# Exploring a nanobody against a glutaredoxin domain-containing protein

The target is a glutaredoxin domain-containing protein from Actinomycetota: MSKRDLLVLCHPRCSTCKRALRWLDDHGIPYELRDIVRDNPSAEELAAWHRLSGLPIRRLFNTSGTLYREQGVRARLDAGMTDEECYGLLATSGMLVRRPLVVGDGLALVGFREREWEGRLL

The starting nanobody, numbered sequentially along its chain: QVQLVETGGGSVQAGDSLTLSCAASERIDDFNVMGWYRQVPGKEREPVAALYIKADKTNYADSVEGRFTISRDNAKNTMYLRMSSLKPEDTAVYYCAARGWYDDWLLYLYWGQGTQVTVSS

Predicted complex (target, then binder):
């Protein structure tokens, strides 16, 4: 059985993150934790993880967060923010980044979607 | 609150065996993960062994695989670390740790107080 170094970026008091961490524990999947707010991702990390995820850049944003709304992020995205501008914005605060975020071994999973995680991590 | 108490530490010679015990204040089946960490002075704690309760899976650090065995006795609420073929490099304070459903607000493990293991060459 190969050992994999997975890193999970999450906020510990987030209910979705807690469900995700429990899911990983229940399946015996080792991981390291990183506080997505206290130790937020850099623009360089976000660019790499966005590419690995294969997702539209909008999926990296925490759209339900107060900061997303207050900073008018949707309107800025609709006006044509480039991917590079998005990485810069996301790097200003982990409050803007969708969590949980699982990275390692050539993958990046954004948000907890149990069926996706079953296909990618089991 | 979760309480974990390590026992069984001591001084032994290289090549000897030693078994550590971790008595838990909760039933073993109520945890998600239990495990052992160790710390050498001046270094960060490092994982040694983990027992994933629901999956019934174990995970070991490369440095101890094949020599250490993690196990449990549910009737005694106790987890064990059987350490064989001990080396001077295994000298450390060993900590029992647990993570479970009672702890919805924490990202890190609950810790015991630690027990010293010293292996002389």
């Amino acid at each position: 059985m190969s050992k994999r170094d997975l890193l999970v970026l999450c906020h510990p008091r987030c209910s979705t993150c807690k469900r995700a961490l429990r899911w990983l524990d229940d399946h015996g999947i080792p991981y390291e934790l990183r506080d997505i707010v206290r130790d937020n991702p850099s623009a360089e990390e976000l660019a790499a993880w966005h590419r690995l995820s294969g997702l539209p850049i909008r999926r990296l944003f925490n759209t339900s967060g107060t900061l997303y709304r207050e900073q008018g992020v949707r309107a800025r995205l609709d006006a044509g923010m480039t991917d590079e501008e998005c990485y810069g914005l996301l790097a200003t605060s982990g409050m803007l980044v969708r969590r949980p975020l699982v990275v390692g071994d050539g993958l990046a999973l954004v948000g907890f979607r149990e069926r996706e995680w079953e296909g990618r991590l089991l | 609150q979760v309480q974990l108490v390590e026992t069984g530490g001591g001084s032994v010679q290289a090549g000897d065996s030693l078994t550590l015990s971790c008595a838990a204040s909760e039933r073993i089946d109520d945890f998600n993960v239990m495990g052992w960490y160790r710390q050498v002075p001046g270094k960060e704690r490092e994982p040694v062994a983990a027992l994933y309760i629901k999956a019934d899976k174990t995970n070991y650090a490369d440095s101890v695989e094949g020599r250490f065995t993690i196990s449990r006795d549910n009737a005694k609420n106790t987890m064990y670390l059987r350490m064989s073929s001990l080396k001077p490099e295994d000298t450390a304070v060993y900590y029992c740790a647990a993570r479970g459903w009672y702890d919805d607000w924490l990202l890190y493990l609950y810790w015991g107080q630690g027990t010293q293991v010293t292996v002389s060459s």

Every structure and outcome here is a computed prediction, untested by experiment.

## N32->D

The binder's N32, in CDR1, hydrogen-bonds to the target's D25. What does N32->D do to predicted affinity?

It lowers it sharply, and no reliable binding pose emerges. Two neighbouring carboxylates probably repel each other. The starting design remains the template, the best design so far, on which each mutant is built.

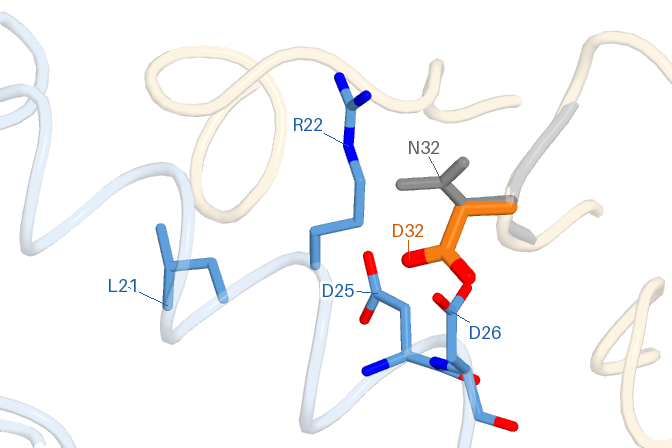
N32->D overlaid on the template's pose near target R22, D25 and D26, with the old side chain gray, the new one orange and the target's residues blue. Dashes in these pictures mark polar contacts in a single prediction; the text follows the consensus of the predictions, so the two can differ.

## N32->T, L106->W and L107->F

Alongside N32->T, this mutant replaces two CDR3 leucines: L106 grazes target P12, and L107 grazes target L21 and L33. True or false: the binder is now predicted to bind less well?

False; it is predicted to bind better and becomes the template. T32 keeps the bond to D25. W106 lies against target P12, C17, K18 and L21, and F107 against C10, P12 and L33, although the binder's D104 loses a backbone bond to K18. The rings plausibly cover this largely hydrophobic patch more fully, but the three substitutions share the credit.

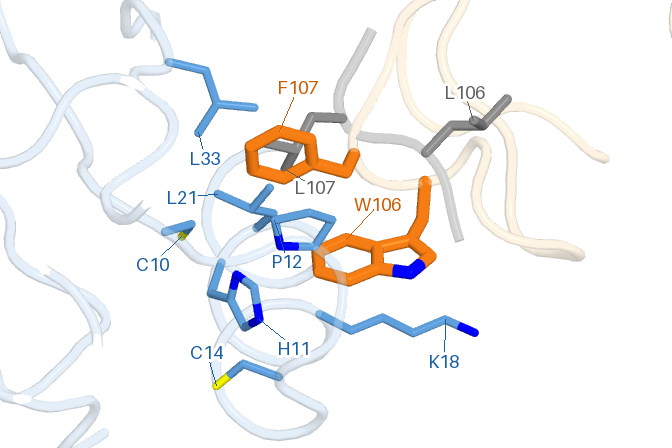
L106->W and L107->F with target C10, P12, K18, L21 and L33.

## T32->A, R99->G and Y108->F

T32 bonds to target D25, while CDR3's R99 forms a salt bridge with D25 and a hydrogen bond to target Y31. Y108 has no steady contact. Do these substitutions weaken or strengthen the modelled grip?

They weaken it greatly, leaving no trustworthy pose. Removing two polar partners of D25 at once is a likely cause.

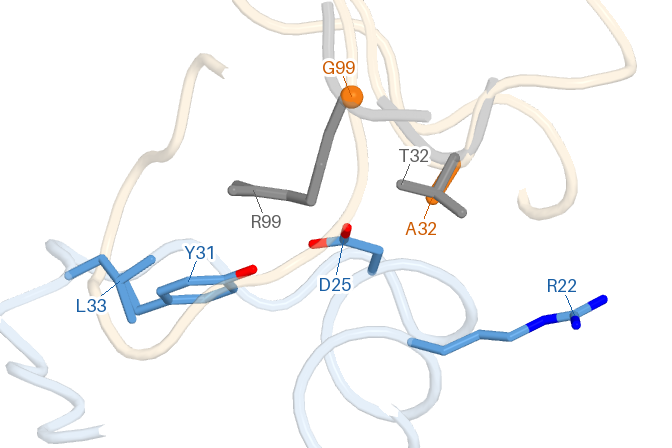
T32->A and R99->G overlaid on the template's pose near target D25 and Y31.

## K54->Q, K57->L and Y108->G

In CDR2, K54 rests against target D26 and K57 brushes target H27 and G28. Y108 has no lasting partner. Is the mutant predicted to bind better?

No, far worse, with no dependable pose. Losing positive charge near an acidic surface could hurt, as could loosening CDR3 with glycine.

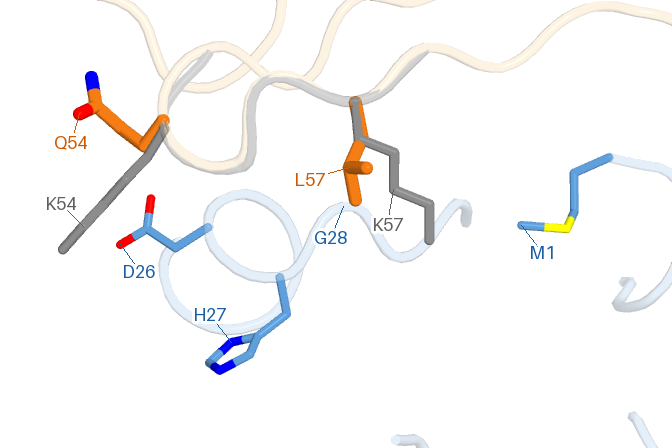
K54->Q and K57->L overlaid on the template's pose near target D26, H27 and G28.

## Y102->D

Y102, in CDR3, makes no steady contact with the target. How does Y102->D affect computed affinity?

It lowers it. D102 only grazes target K18, and the binder's F107 loses target P12. A third consecutive aspartate may unsettle the loop, though the contacts leave the cause unclear.

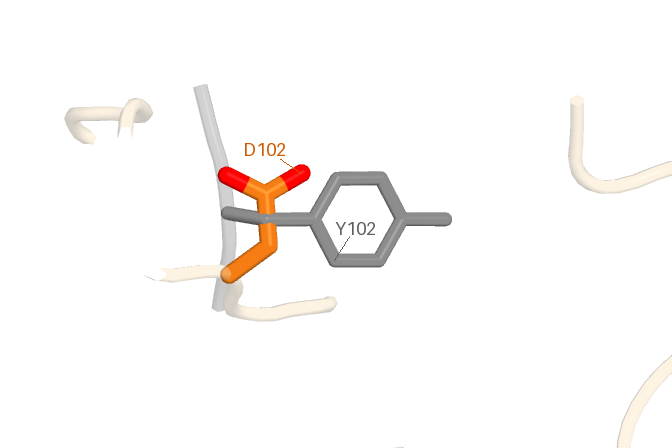
Y102->D, with no target residue close enough to be drawn.

## Y52->S

Y52, in CDR2, spreads across target D25, G28, I29 and P30. True or false: Y52->S leaves predicted binding weaker?

True, much weaker. S52 hydrogen-bonds to the backbone of D25, but the broad contact disappears, and the binder's A55 leaves target H27. Small gains by R99 and Y108 do not compensate. Serine seems too small to cover this loop.

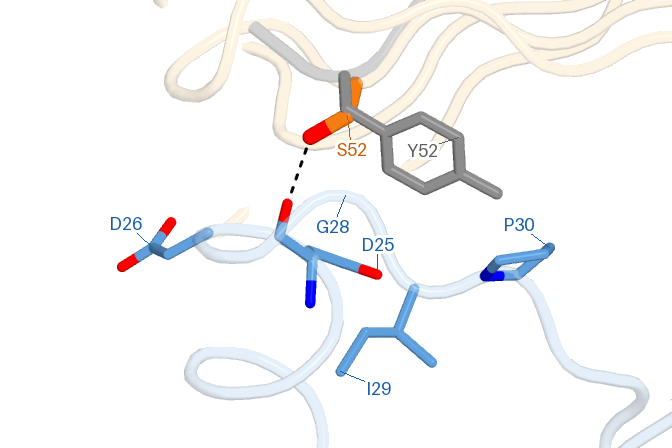
Y52->S with target D25, G28, I29 and P30.

## T32->K, R99->Y and W106->Y

T32 and R99 hold target D25, while W106 covers the patch around target P12 and L21. Does replacing all three loosen or tighten the predicted hold?

It loosens it drastically, and the model cannot place the binder with confidence. Two contact regions change together, so no single substitution can be blamed.

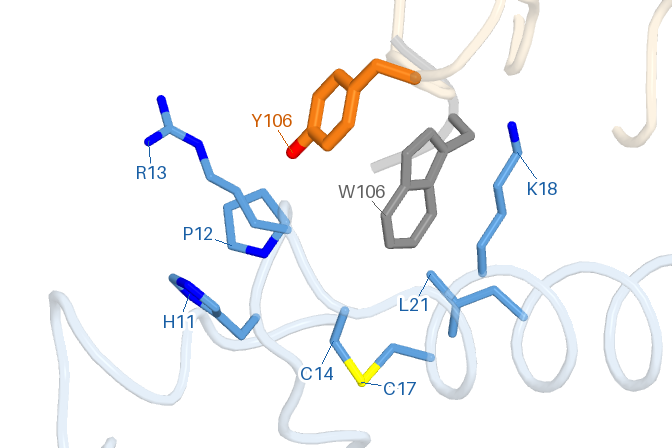
W106->Y overlaid on the template's pose near target P12, C17, K18 and L21.

## T32->S, R99->Y and Y108->R

Here two partners of target D25 change again, along with Y108, which has no steady contact. Does the mutant bind better in the model?

No, much worse. S32 loses touch with the target, and Y99 hydrogen-bonds to D25 but supplies neither the salt bridge nor the bond to target Y31. R108 finds no partner. New links, including framework salt bridges to target K3, apparently cannot replace the original arrangement around D25.

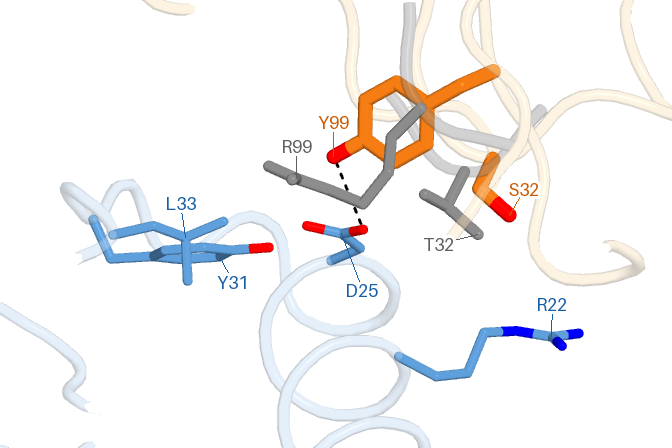
R99->Y and T32->S with target R22, D25, Y31 and L33.

## Y52->E, W101->Y and Y108->M

Y52 covers target D25 and the following loop, CDR3's W101 leans on target R22, and Y108 has no regular partner. What happens to expected affinity?

It falls steeply, and no convincing pose remains. Trading a ring for an acid beside D25 is a plausible culprit, though not an isolated one.

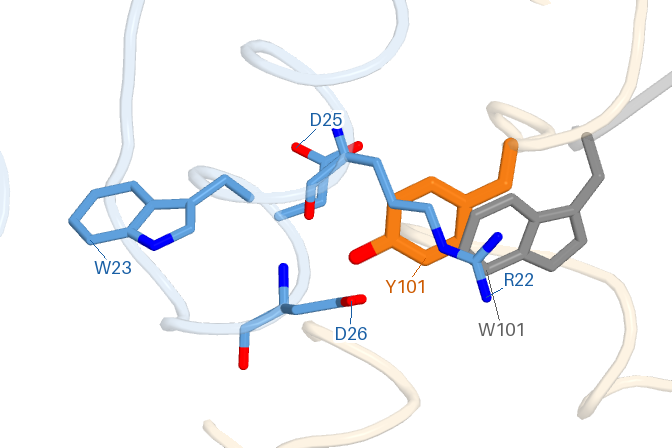
W101->Y overlaid on the template's pose near target R22, D25 and D26.

## V33->P, Y52->R and N59->D

CDR1's V33 and CDR2's Y52 both touch target D25, while N59, also in CDR2, skims target M1 and P30. True or false: this mutant is predicted to fall short of the template?

True, by a wide margin. R52 gains a salt bridge to D25 but misses target I29, and D59 reaches target M1 and the backbone of S2. Meanwhile, P33 only brushes D25 and T32 loses its hydrogen bond. Proline may distort CDR1, and arginine may be a poor stand-in for the ring.

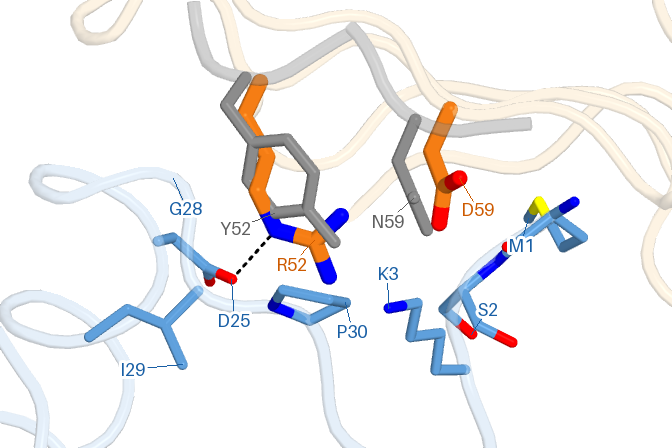
Y52->R and N59->D with target M1, S2, D25, G28 and P30.

## T32->V

T32 hydrogen-bonds to target D25, and valine has nearly the same shape without the hydroxyl. Does T32->V weaken or strengthen the computed grip?

It weakens it. V32 still touches D25, but the hydrogen bond is gone, suggesting that the bond itself matters.

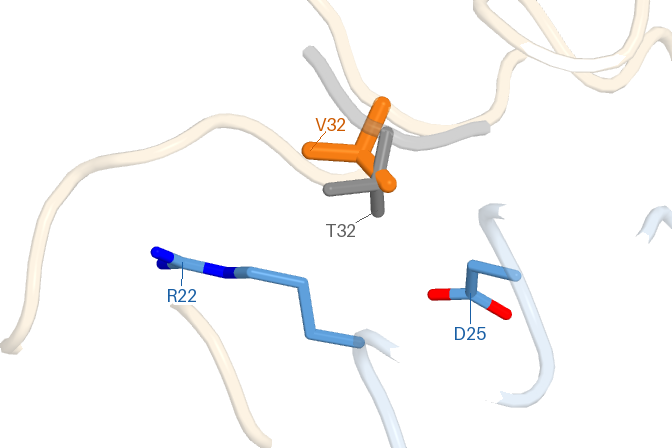
T32->V with target R22 and D25.

## N59->Y

N59 makes only glancing contact with target M1 and P30. Is binding predicted to improve with N59->Y?

Yes, and this mutant becomes the template. Y59 settles against both residues and hydrogen-bonds to the backbone of target G28. The larger side chain probably fills space that asparagine leaves open.

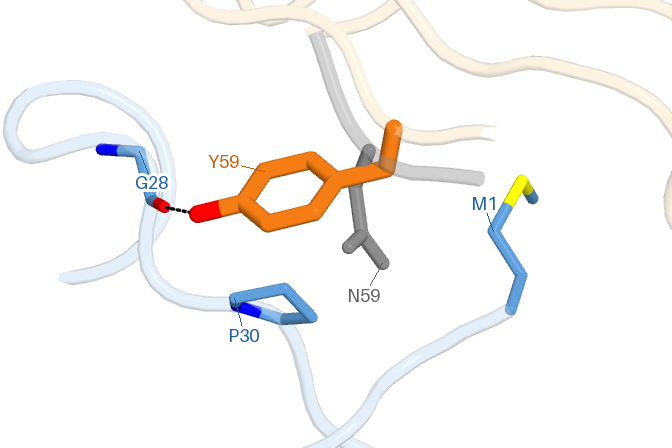
N59->Y with target M1, G28 and P30.

## A55->E, Y59->L and F107->Y

A55 touches target H27, Y59 meets target M1, G28 and P30, and F107 sits against target C10, P12 and L33. What do these substitutions do to modelled affinity?

They reduce it greatly, and the pose shifts. E55 still touches H27, but L59 keeps only P30 and Y107 has no steady contact. R99 also loses its bond to target Y31. An added hydroxyl may suit the hydrophobic patch poorly, though all three changes could contribute.

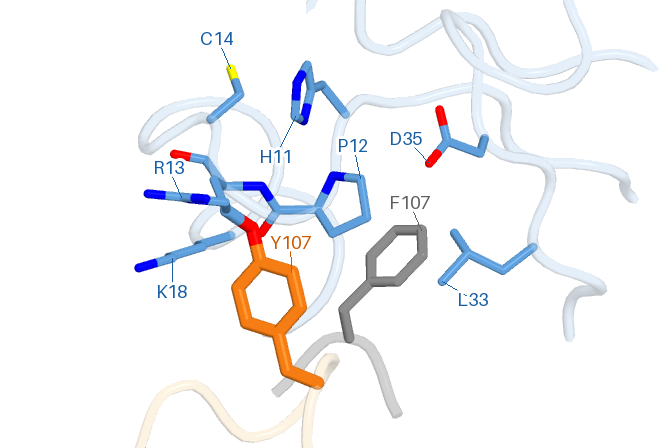
F107->Y with target H11, P12, L33 and D35.

## W101->R

In the current template, W101 lies along the target helix at K18, L21 and R22. True or false: W101->R costs predicted affinity?

False; predicted binding improves, giving a new template. R101 forms a salt bridge with target D26 and a backbone hydrogen bond to R22, despite the nearby like charge. The backbones of the binder's Y102 and D103 now bond to K18, and F107 reaches target H11, while V33 eases away from D25. The charge pairing and a better-seated CDR3 probably outweigh the lost ring.

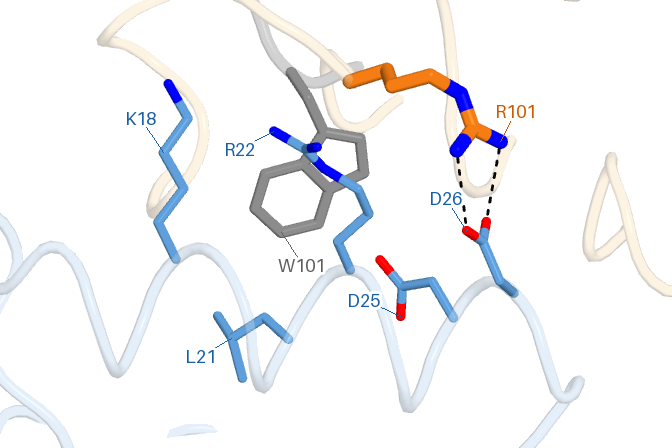
W101->R with target K18, L21, R22, D25 and D26.

## T32->R, V33->I and W106->D

T32 bonds to target D25, V33 just grazes it, and W106 covers target P12, C17, K18 and L21. Is the predicted grip weaker or stronger with these substitutions?

Far weaker, and the binder shifts. R32 touches D25 without a hydrogen bond, and neither I33 nor D106 holds a contact. R101's salt bridge and the backbone bonds to K18 vanish, although the binder's K54 and W105 gain contacts. A small acid is probably a poor cover for tryptophan's patch.

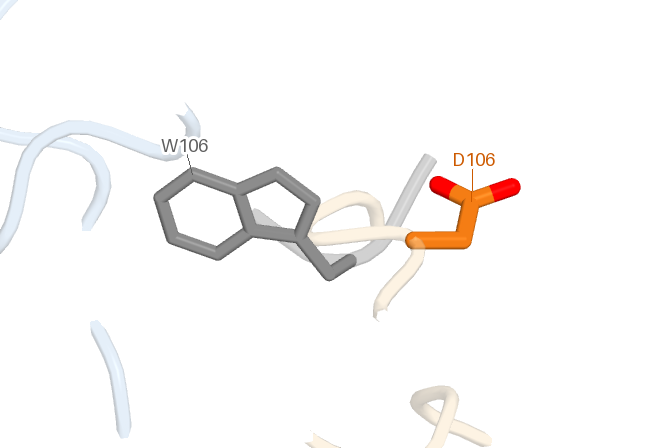
W106->D with the old binder overlaid on the new pose and no target residue close enough to be drawn.

## Y108->F

Y108 now rests against target P12. Does Y108->F give better computed binding?

No, about the same, so the template stays. F108 has no steady contact and F107 loses target H11, suggesting that both contacts are peripheral.

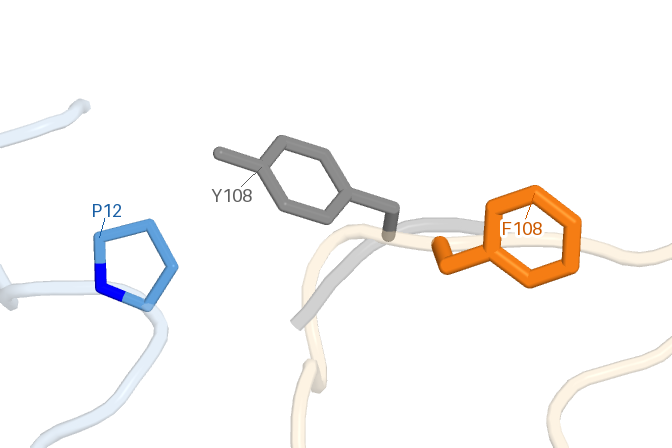
Y108->F with target P12.

## R101->Y

R101 pairs with target D26 and bonds through its backbone to target R22. Where does R101->Y take predicted affinity?

Down. Y101 touches and hydrogen-bonds to R22, and K54 takes over the salt bridge to D26. However, D103 loses its bond to target K18, and W106 loses target P12 and C17. Arginine seems to seat CDR3 better than either aromatic residue.

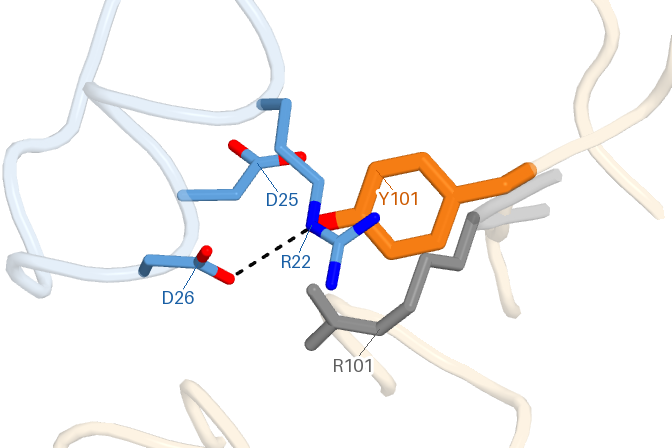
R101->Y with target R22, D25 and D26.

## Y59->F

Y59 lies against target M1 and P30 and bonds to the backbone of target G28. True or false: Y59->F weakens predicted binding?

False; it is essentially unchanged, and the template keeps Y59. F59 retains M1 and P30, while the binder's K57 picks up a bond to G28. The ring appears to matter more than the hydroxyl.

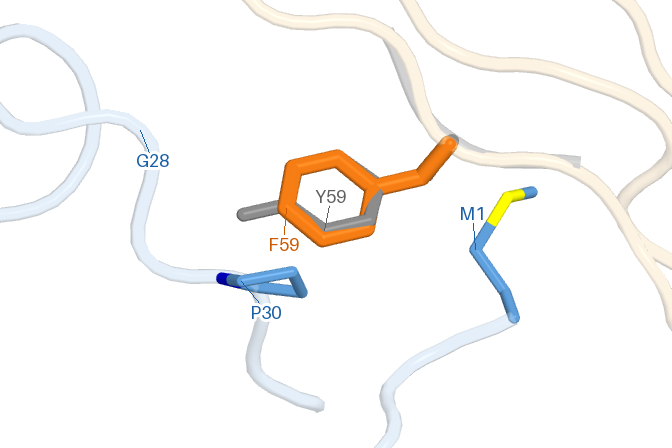
Y59->F with target M1, G28 and P30.

## What this target wants

The best design carries N32->T, N59->Y, W101->R, L106->W and L107->F. It has a confidently modelled interface and is predicted to bind far better than the start.

Its sequence: QVQLVETGGGSVQAGDSLTLSCAASERIDDFTVMGWYRQVPGKEREPVAALYIKADKTYYADSVEGRFTISRDNAKNTMYLRMSSLKPEDTAVYYCAARGRYDDWWFYLYWGQGTQVTVSS

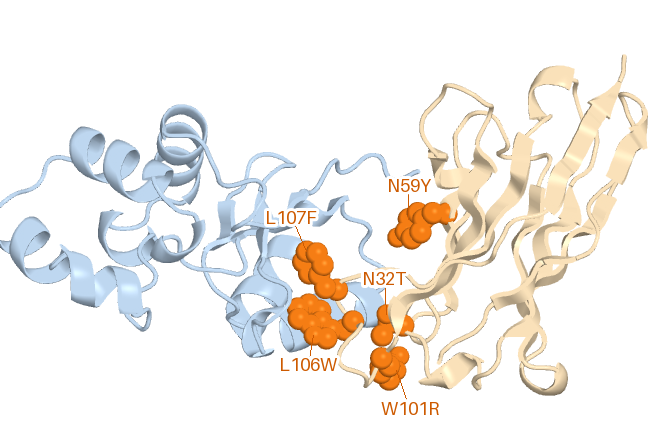
The final complex, with the target pale blue, the binder pale orange and side chains that differ from the start as orange spheres.

At the target's acidic D25 and D26, the predictions favor a neutral hydrogen-bond donor such as threonine at binder position 32, and arginines at 99 and 101. The evidence for R99 comes only from combined substitutions.

Elsewhere they favor rings: tyrosine at binder position 52 over target G28 to P30, and tyrosine or phenylalanine at 59 against target M1 and P30. W106 and F107, introduced together, cover the patch around target C10, P12, L21 and L33. Position 108 tolerates phenylalanine as well as tyrosine.

The predictions argue against aspartate at binder positions 32 and 102, removing the hydrogen bond at 32, shrinking Y52, and putting an aromatic residue at 101.